Mutating a minibinder against a Flavobacterium response regulator

The target is a response regulator from Flavobacterium, or possibly one domain of it: MEVHPYILQRFMLYKSILLIDDDLDDAEILFEAVKSLEEKVICRIVTSPVIAMEELKNGQNLPELIFLDLNMPVISGPEFLQQLKNDAALEQIPVIVYSSHTIEIMQKLTQQFDKVRCISKPNDYKELVCVLQDIL

The starting binder is a 66-residue miniprotein: SEIAREMAVYRREIKRFGREYGLQQYVDRADRVEASGMSPVDKLHELRFIFLKSRKAARQKEAAAQ

Structure prediction before any mutation:
Amino acid sequence: MEVHPYILQRFMLYKSILLIDDDLDDAEILFEAVKSLEEKVICRIVTSPVIAMEELKNGQNLPELIFLDLNMPVISGPEFLQQLKNDAALEQIPVIVYSSHTIEIMQKLTQQFDKVRCISKPNDYKELVCVLQDIL
Amino acid sequence: SEIAREMAVYRREIKRFGREYGLQQYVDRADRVEASGMSPVDKLHELRFIFLKSRKAARQKEAAAQ
């Protein structure tokens, strides 16, 4: 089937996305960029990794994709990933690590986990949108 | 004009953070965005990005001054 180029480019893979970042300003930037690509996506911010894990283990309305910051207090990003991958209901959810670290460092910290991709936090809004267009 | 009003809010806050916390780098970035050939909507998005980054940096400096 042949589709219009803009229709094909506008189909986002995910309808429900969870953003986990203890820094609300970073989370708001990411939220805005995600919504600019698809206004109808259900996108939630949770700034506490403890609360985020409790909600995920509750088992209702699981997200189709998680954006996860690595530098969080109480539960670090790698610890959070370990908990996700240890839970049979949660381990299949793809995770995008979204962090200020270099790609090499992020890959080293996450290399043991399946369905994890890494993105360095971009330097400007246009770059963020471009990166998200490539992965969403 | 709503875009212009919102941009003015971001510019004012970025300048305030620059003065109060020594964050001139964000003021300089905002000036470059304003002077660019970007569309008004693109400028708004970039100014909001800079505003949020400068607010984060301001909070970090405020916490360190405790």

The site on the target has two parts. One is a largely helical, acidic stretch, where D23, D25, D26, E28 and E32 surround the hydrophobic I29. The other runs from the loop residues P122, N123 and D124 into a helix bearing Y125 and K126. All structures and binding outcomes here are computed, and none has been measured. The starting design, which has no reliably predicted placement on the target, is the first lead, and each step mutates the current lead and is compared with it.

The first step is R55→H, in the binder's third helix, and predicted affinity increases greatly. The binder now settles into a defined position, with H55 resting against target D25 and hydrogen bonding to it. Arginine might seem the natural partner for an aspartate, but the compact imidazole ring probably suits the spacing better. This design becomes the current lead.

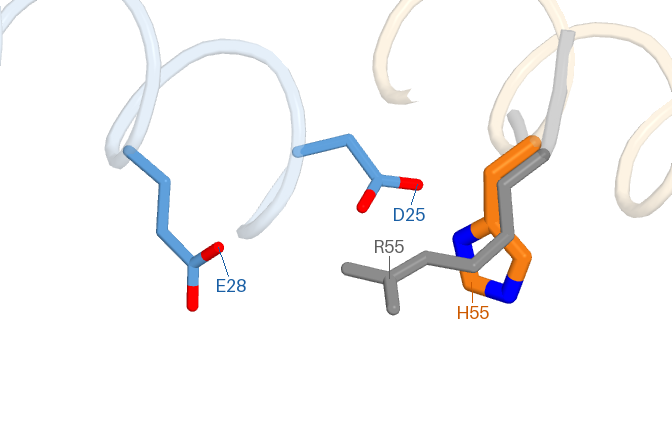
R55→H beside target D25 and E28, with the old side chain in gray, the new one in orange and target residues in blue. These views use one predicted model apiece and draw its polar contacts as dashes; the text follows the consensus of the predictions, so the two can differ.

H55→K is computed to be strongly unfavorable. The histidine's contact with target D25 goes, and the model can no longer place the binder with confidence. Arginine and lysine both fare poorly here, which suggests that the ring's shape and hydrogen bond geometry matter more than positive charge. H55 stays.

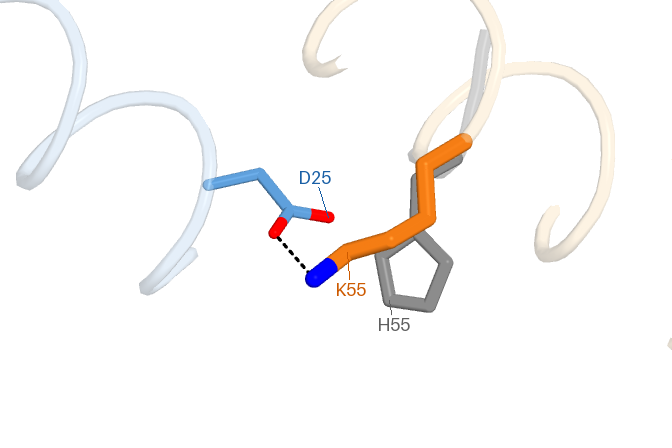
H55→K near target D25.

With F49→Q, also in the third helix, predicted affinity decreases sharply. Binder F49 lies against target I29, N123, D124 and Y125, joining the two parts of the site. Glutamine leaves the complex without a dependable arrangement, probably because a flexible, polar side chain cannot replace that broad nonpolar face.

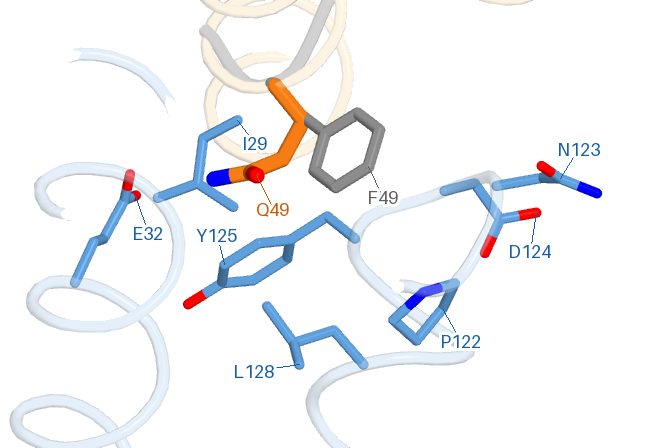
F49→Q laid onto the earlier design's pose, among target residues including I29, N123, D124 and Y125.

The next step, R48→K + F49→W, brings a large decrease in predicted affinity. In the current lead, R48 forms salt bridges with target E28 and E32, while the variant has no well-defined binding mode. Lysine keeps the charge but has less reach, and tryptophan may be too large for the space F49 fills. Either mutation could be responsible.

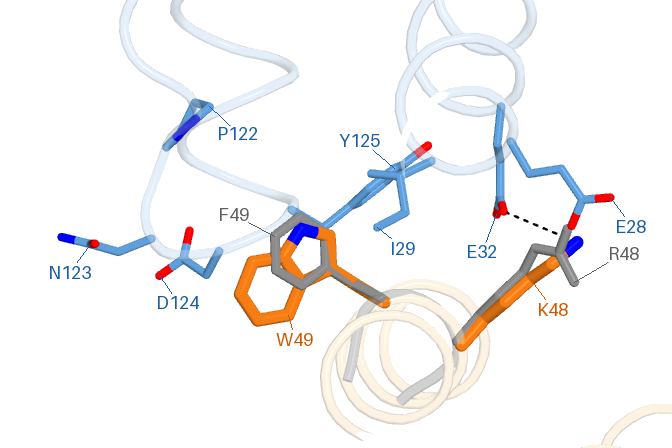
R48→K + F49→W with target E28, I29, E32 and the stretch from P122 to Y125.

R29→K + L52→W is computed to be highly unfavorable. Binder R29, in the second helix, had donated a hydrogen bond to the backbone of target N123, and L52, in the third, had nestled against target D25 and I29. The placement now becomes uncertain. Lysine may miss the backbone, or the bulky indole may crowd the interface, but the pair does not separate these explanations.

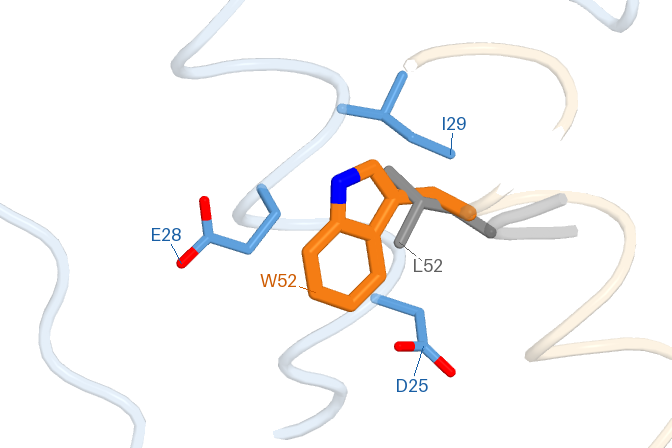
L52→W near target D25, E28 and I29.

Predicted affinity decreases steeply with E46→Q + K56→E, both in the third helix. E46 sits near the like-charged target D124, but it also hydrogen bonds to the backbone of Y125 and K126 and leans on Y125. K56 lies along target D23, D25 and D26, with a salt bridge to D26 and a backbone hydrogen bond to D25, though target K121 is close. The variant has no trustworthy pose. A glutamate among those aspartates is a plausible cause, although the glutamine may also contribute.

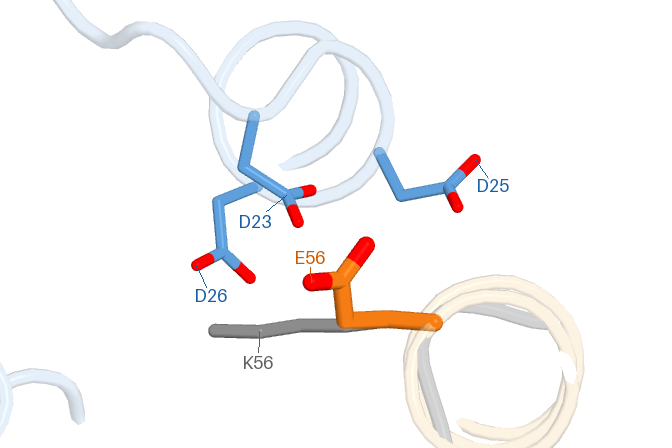
K56→E laid onto the earlier design's pose, next to target D23, D25 and D26.

For H45→R, in the third helix, predicted affinity decreases, though the binder keeps a defined position. Both residues touch target Y125, but the histidine's hydrogen bond to E32 is lost and arginine forms no salt bridge in its place. The shorter ring seems better matched to this spot, so H45 is retained.

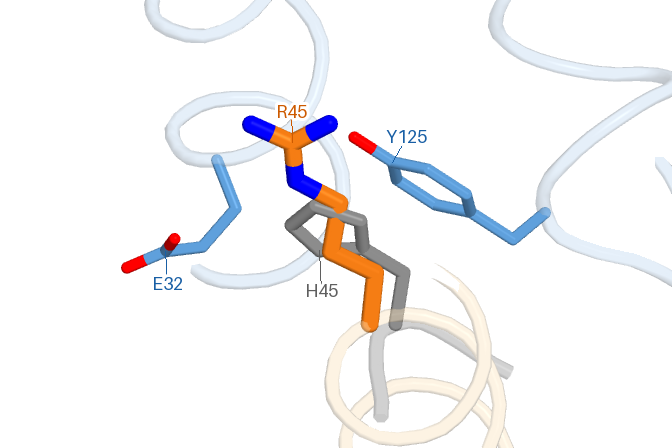
H45→R with target E32 and Y125.

E46→I is computed to be very unfavorable, and no convincing complex emerges. Isoleucine removes the negative charge near target D124, but its side chain cannot accept hydrogen bonds from the backbone of Y125 and K126. Backbone NH groups at the start of a helix are good partners for a carboxylate, and that pairing appears to outweigh the nearby repulsion.

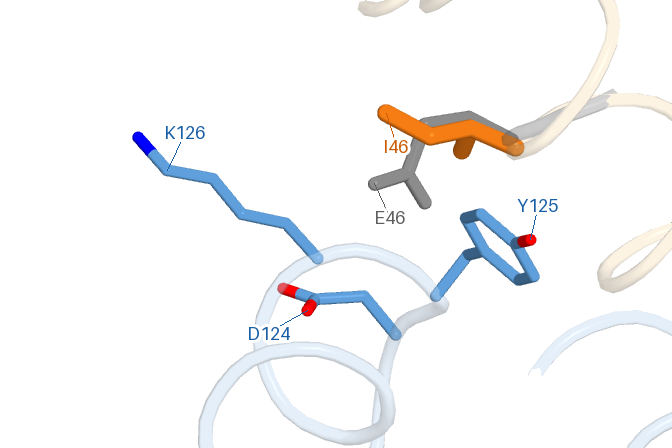
E46→I laid onto the earlier design's pose, beside target D124, Y125 and K126.

K56→P produces a large decrease in predicted affinity and leaves the binder's position unresolved. Proline cannot form the lysine's salt bridge with target D26, and, lacking a backbone NH, it tends to disrupt helices. The loss could come from the missing charge, a distorted third helix or both.

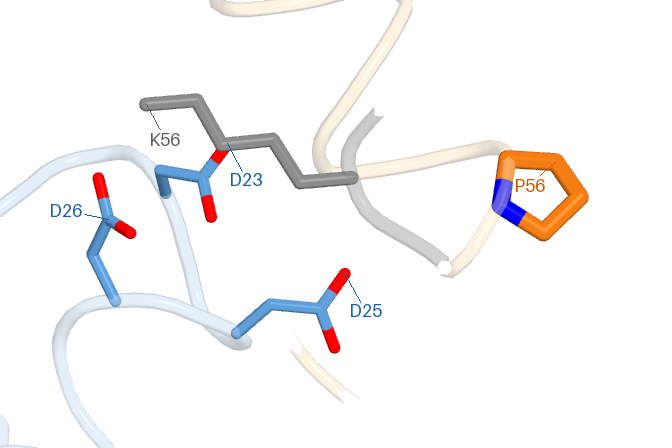
K56→P laid onto the earlier design's pose, near target D23, D25 and D26.

On its own, R29→L is computed to be strongly unfavorable. Leucine has no side-chain donor to replace the arginine's hydrogen bond to the backbone of target N123, and the model loses confidence in the complex. This link from the second helix may help fix the binder's orientation.

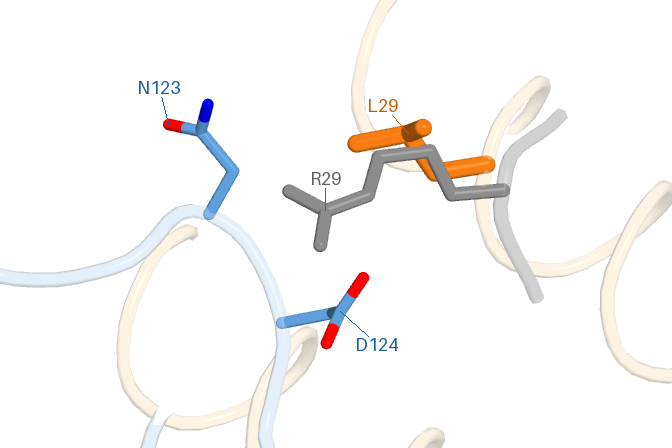
R29→L near target N123 and D124.

With K56→H + R59→I, predicted affinity again decreases greatly. R59, farther along the third helix, had formed salt bridges with target D23 and D25, next to the one between K56 and D26. Isoleucine is uncharged and histidine usually is, so the pair strips positive charge from opposite the aspartate cluster. That likely explains why no stable placement is found, though the share of each mutation is unknown.

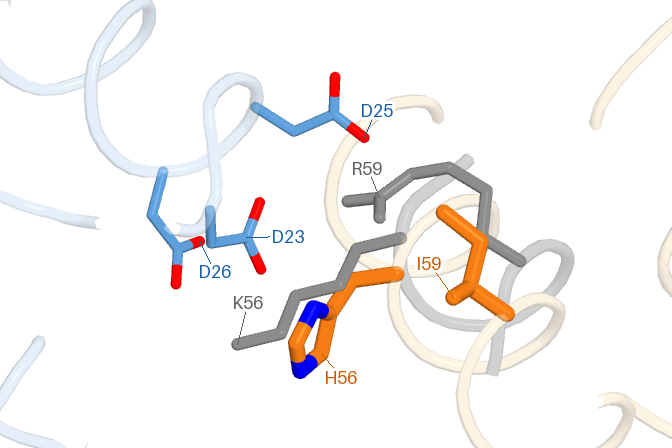
K56→H + R59→I facing target D23, D25 and D26.

L52→N is also computed to be highly unfavorable. The leucine had covered target D25 and I29, and with asparagine the binding mode is uncertain. A small polar amide is probably a poor cover for I29, even with acidic residues all around it.

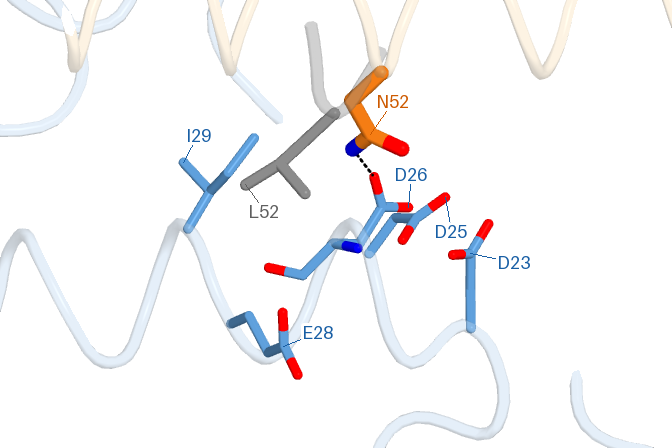
L52→N with target D23, D25, D26, E28 and I29.

With L52→F, predicted affinity increases. Phenylalanine keeps the contacts with target D25 and I29 and extends to E28. The salt bridges from binder R48 to target E28 and from binder K53 to target D26 disappear, so the broader packing of the flat ring apparently more than repays their loss. The design carrying H55 and F52 becomes the current lead.

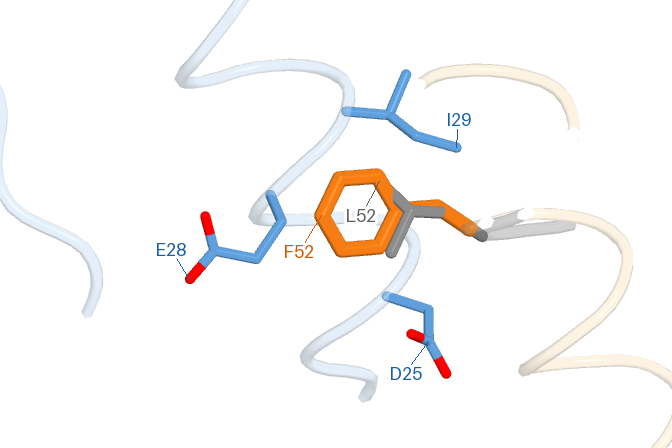
L52→F against target D25, E28 and I29.

Y21→F, in the first helix, leaves predicted affinity essentially unchanged. Neither residue makes lasting contact with the target, so the hydroxyl seems to matter little. The current lead keeps Y21.

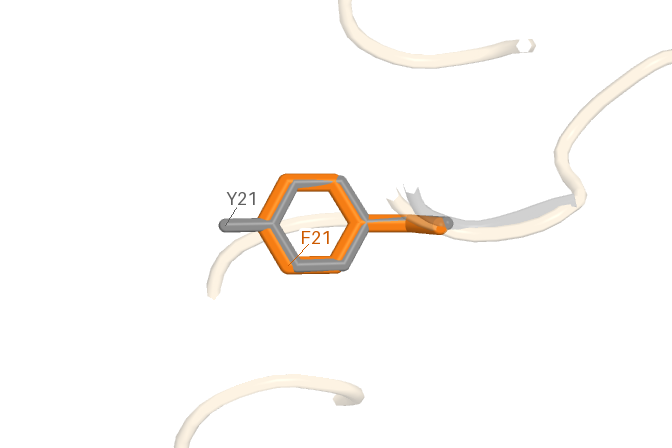
Y21→F, with no target residue close enough to be drawn.

E6→R + Y10→N, also in the first helix, is computed to be favorable. Neither position touches the target consistently, before or after. Elsewhere, however, binder K53 regains its salt bridge with target D26, and K56 gains one with D23. A more positive binder may suit the acidic site, or the helices may shift subtly, but direct contacts do not explain the gain and neither mutation can be credited alone. Both are carried forward.

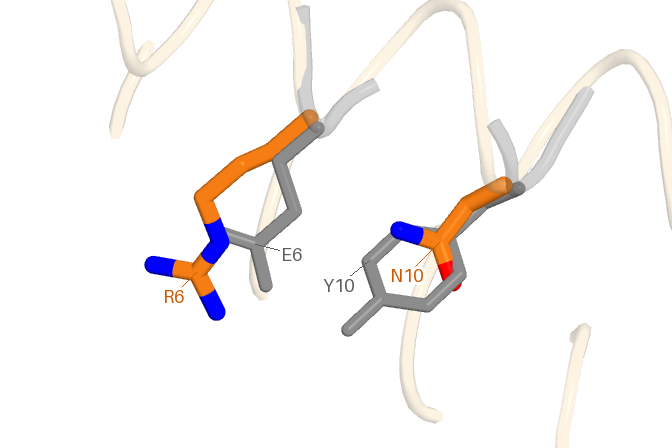
E6→R + Y10→N, with no target residue near enough to be shown.

Predicted affinity decreases with F52→Y + S54→A. Tyrosine keeps the packing on target D25, E28 and I29 and adds a hydrogen bond to E32, while position 54, in the same helix, has no persistent target contact as either residue. The contacts do not account for the decrease. Burying the hydroxyl may cost more than its bond returns, or the alanine may be responsible. F52 and S54 stay.

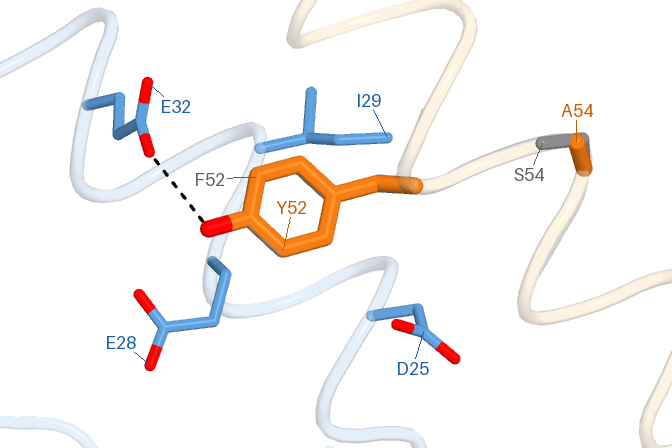
F52→Y + S54→A with target D25, E28, I29 and E32.

E46→F + K56→M is computed to be strongly unfavorable, and the binder can no longer be placed reliably. Phenylalanine gives up the glutamate's hydrogen bonds to the backbone of target Y125 and K126. Methionine roughly matches lysine in length but cannot form its salt bridges with D23 and D26. Either loss could explain the result.

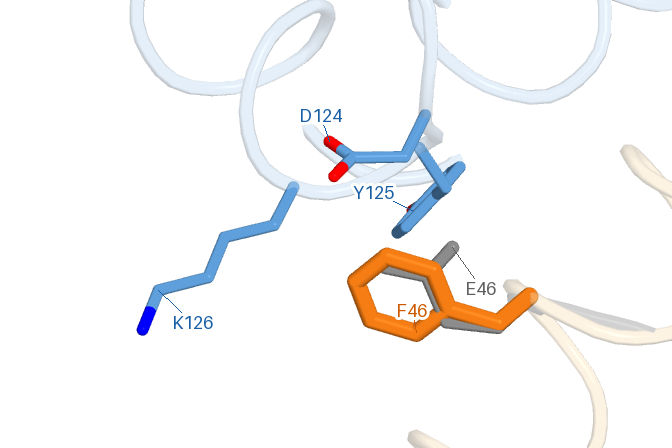
E46→F laid onto the earlier design's pose, near target D124, Y125 and K126.

The best design overall carries E6→R + Y10→N + L52→F + R55→H, with a confidently modelled interface and far higher predicted affinity than the start: SEIARRMAVNRREIKRFGREYGLQQYVDRADRVEASGMSPVDKLHELRFIFFKSHKAARQKEAAAQ

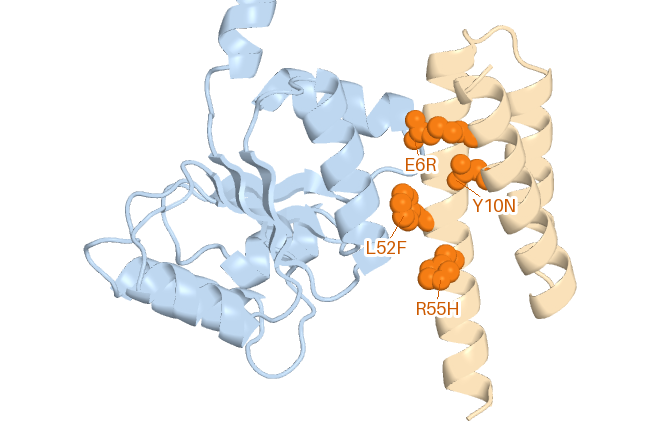
The whole final complex, with the target in pale blue, the binder in pale orange and the side chains that differ from the start as orange spheres.

Against this target, the predictions favor an interface carried by the binder's third helix. Phenylalanines at 49 and 52 cover target I29, with F49 reaching Y125 and F52 reaching D25 and E28. Histidine is preferred at 55, against target D25, and at 45, against Y125. The favored design also sets positive side chains opposite the acids: R48 at E32, K53 at D26, K56 at D23 and D26, and R59 at D23 and D25, although R48 and R59 were changed only in pairs and K53 was never varied. Binder E46 and, from the second helix, R29 supply hydrogen bonds to the target backbone between N123 and K126.

The predictions disfavor polar amides at 49 or 52, long positive side chains in place of the histidines, nonpolar replacements at 29 or 46, and proline at 56. Tryptophan at 49 or 52, tyrosine at 52 and other replacements for K56 are doubtful, on evidence from paired mutations only. Positions away from the interface can also help, as R6 and N10 do together, but at the site itself, a well-fitted side chain appears to count for more than added charge or an extra hydrogen bond.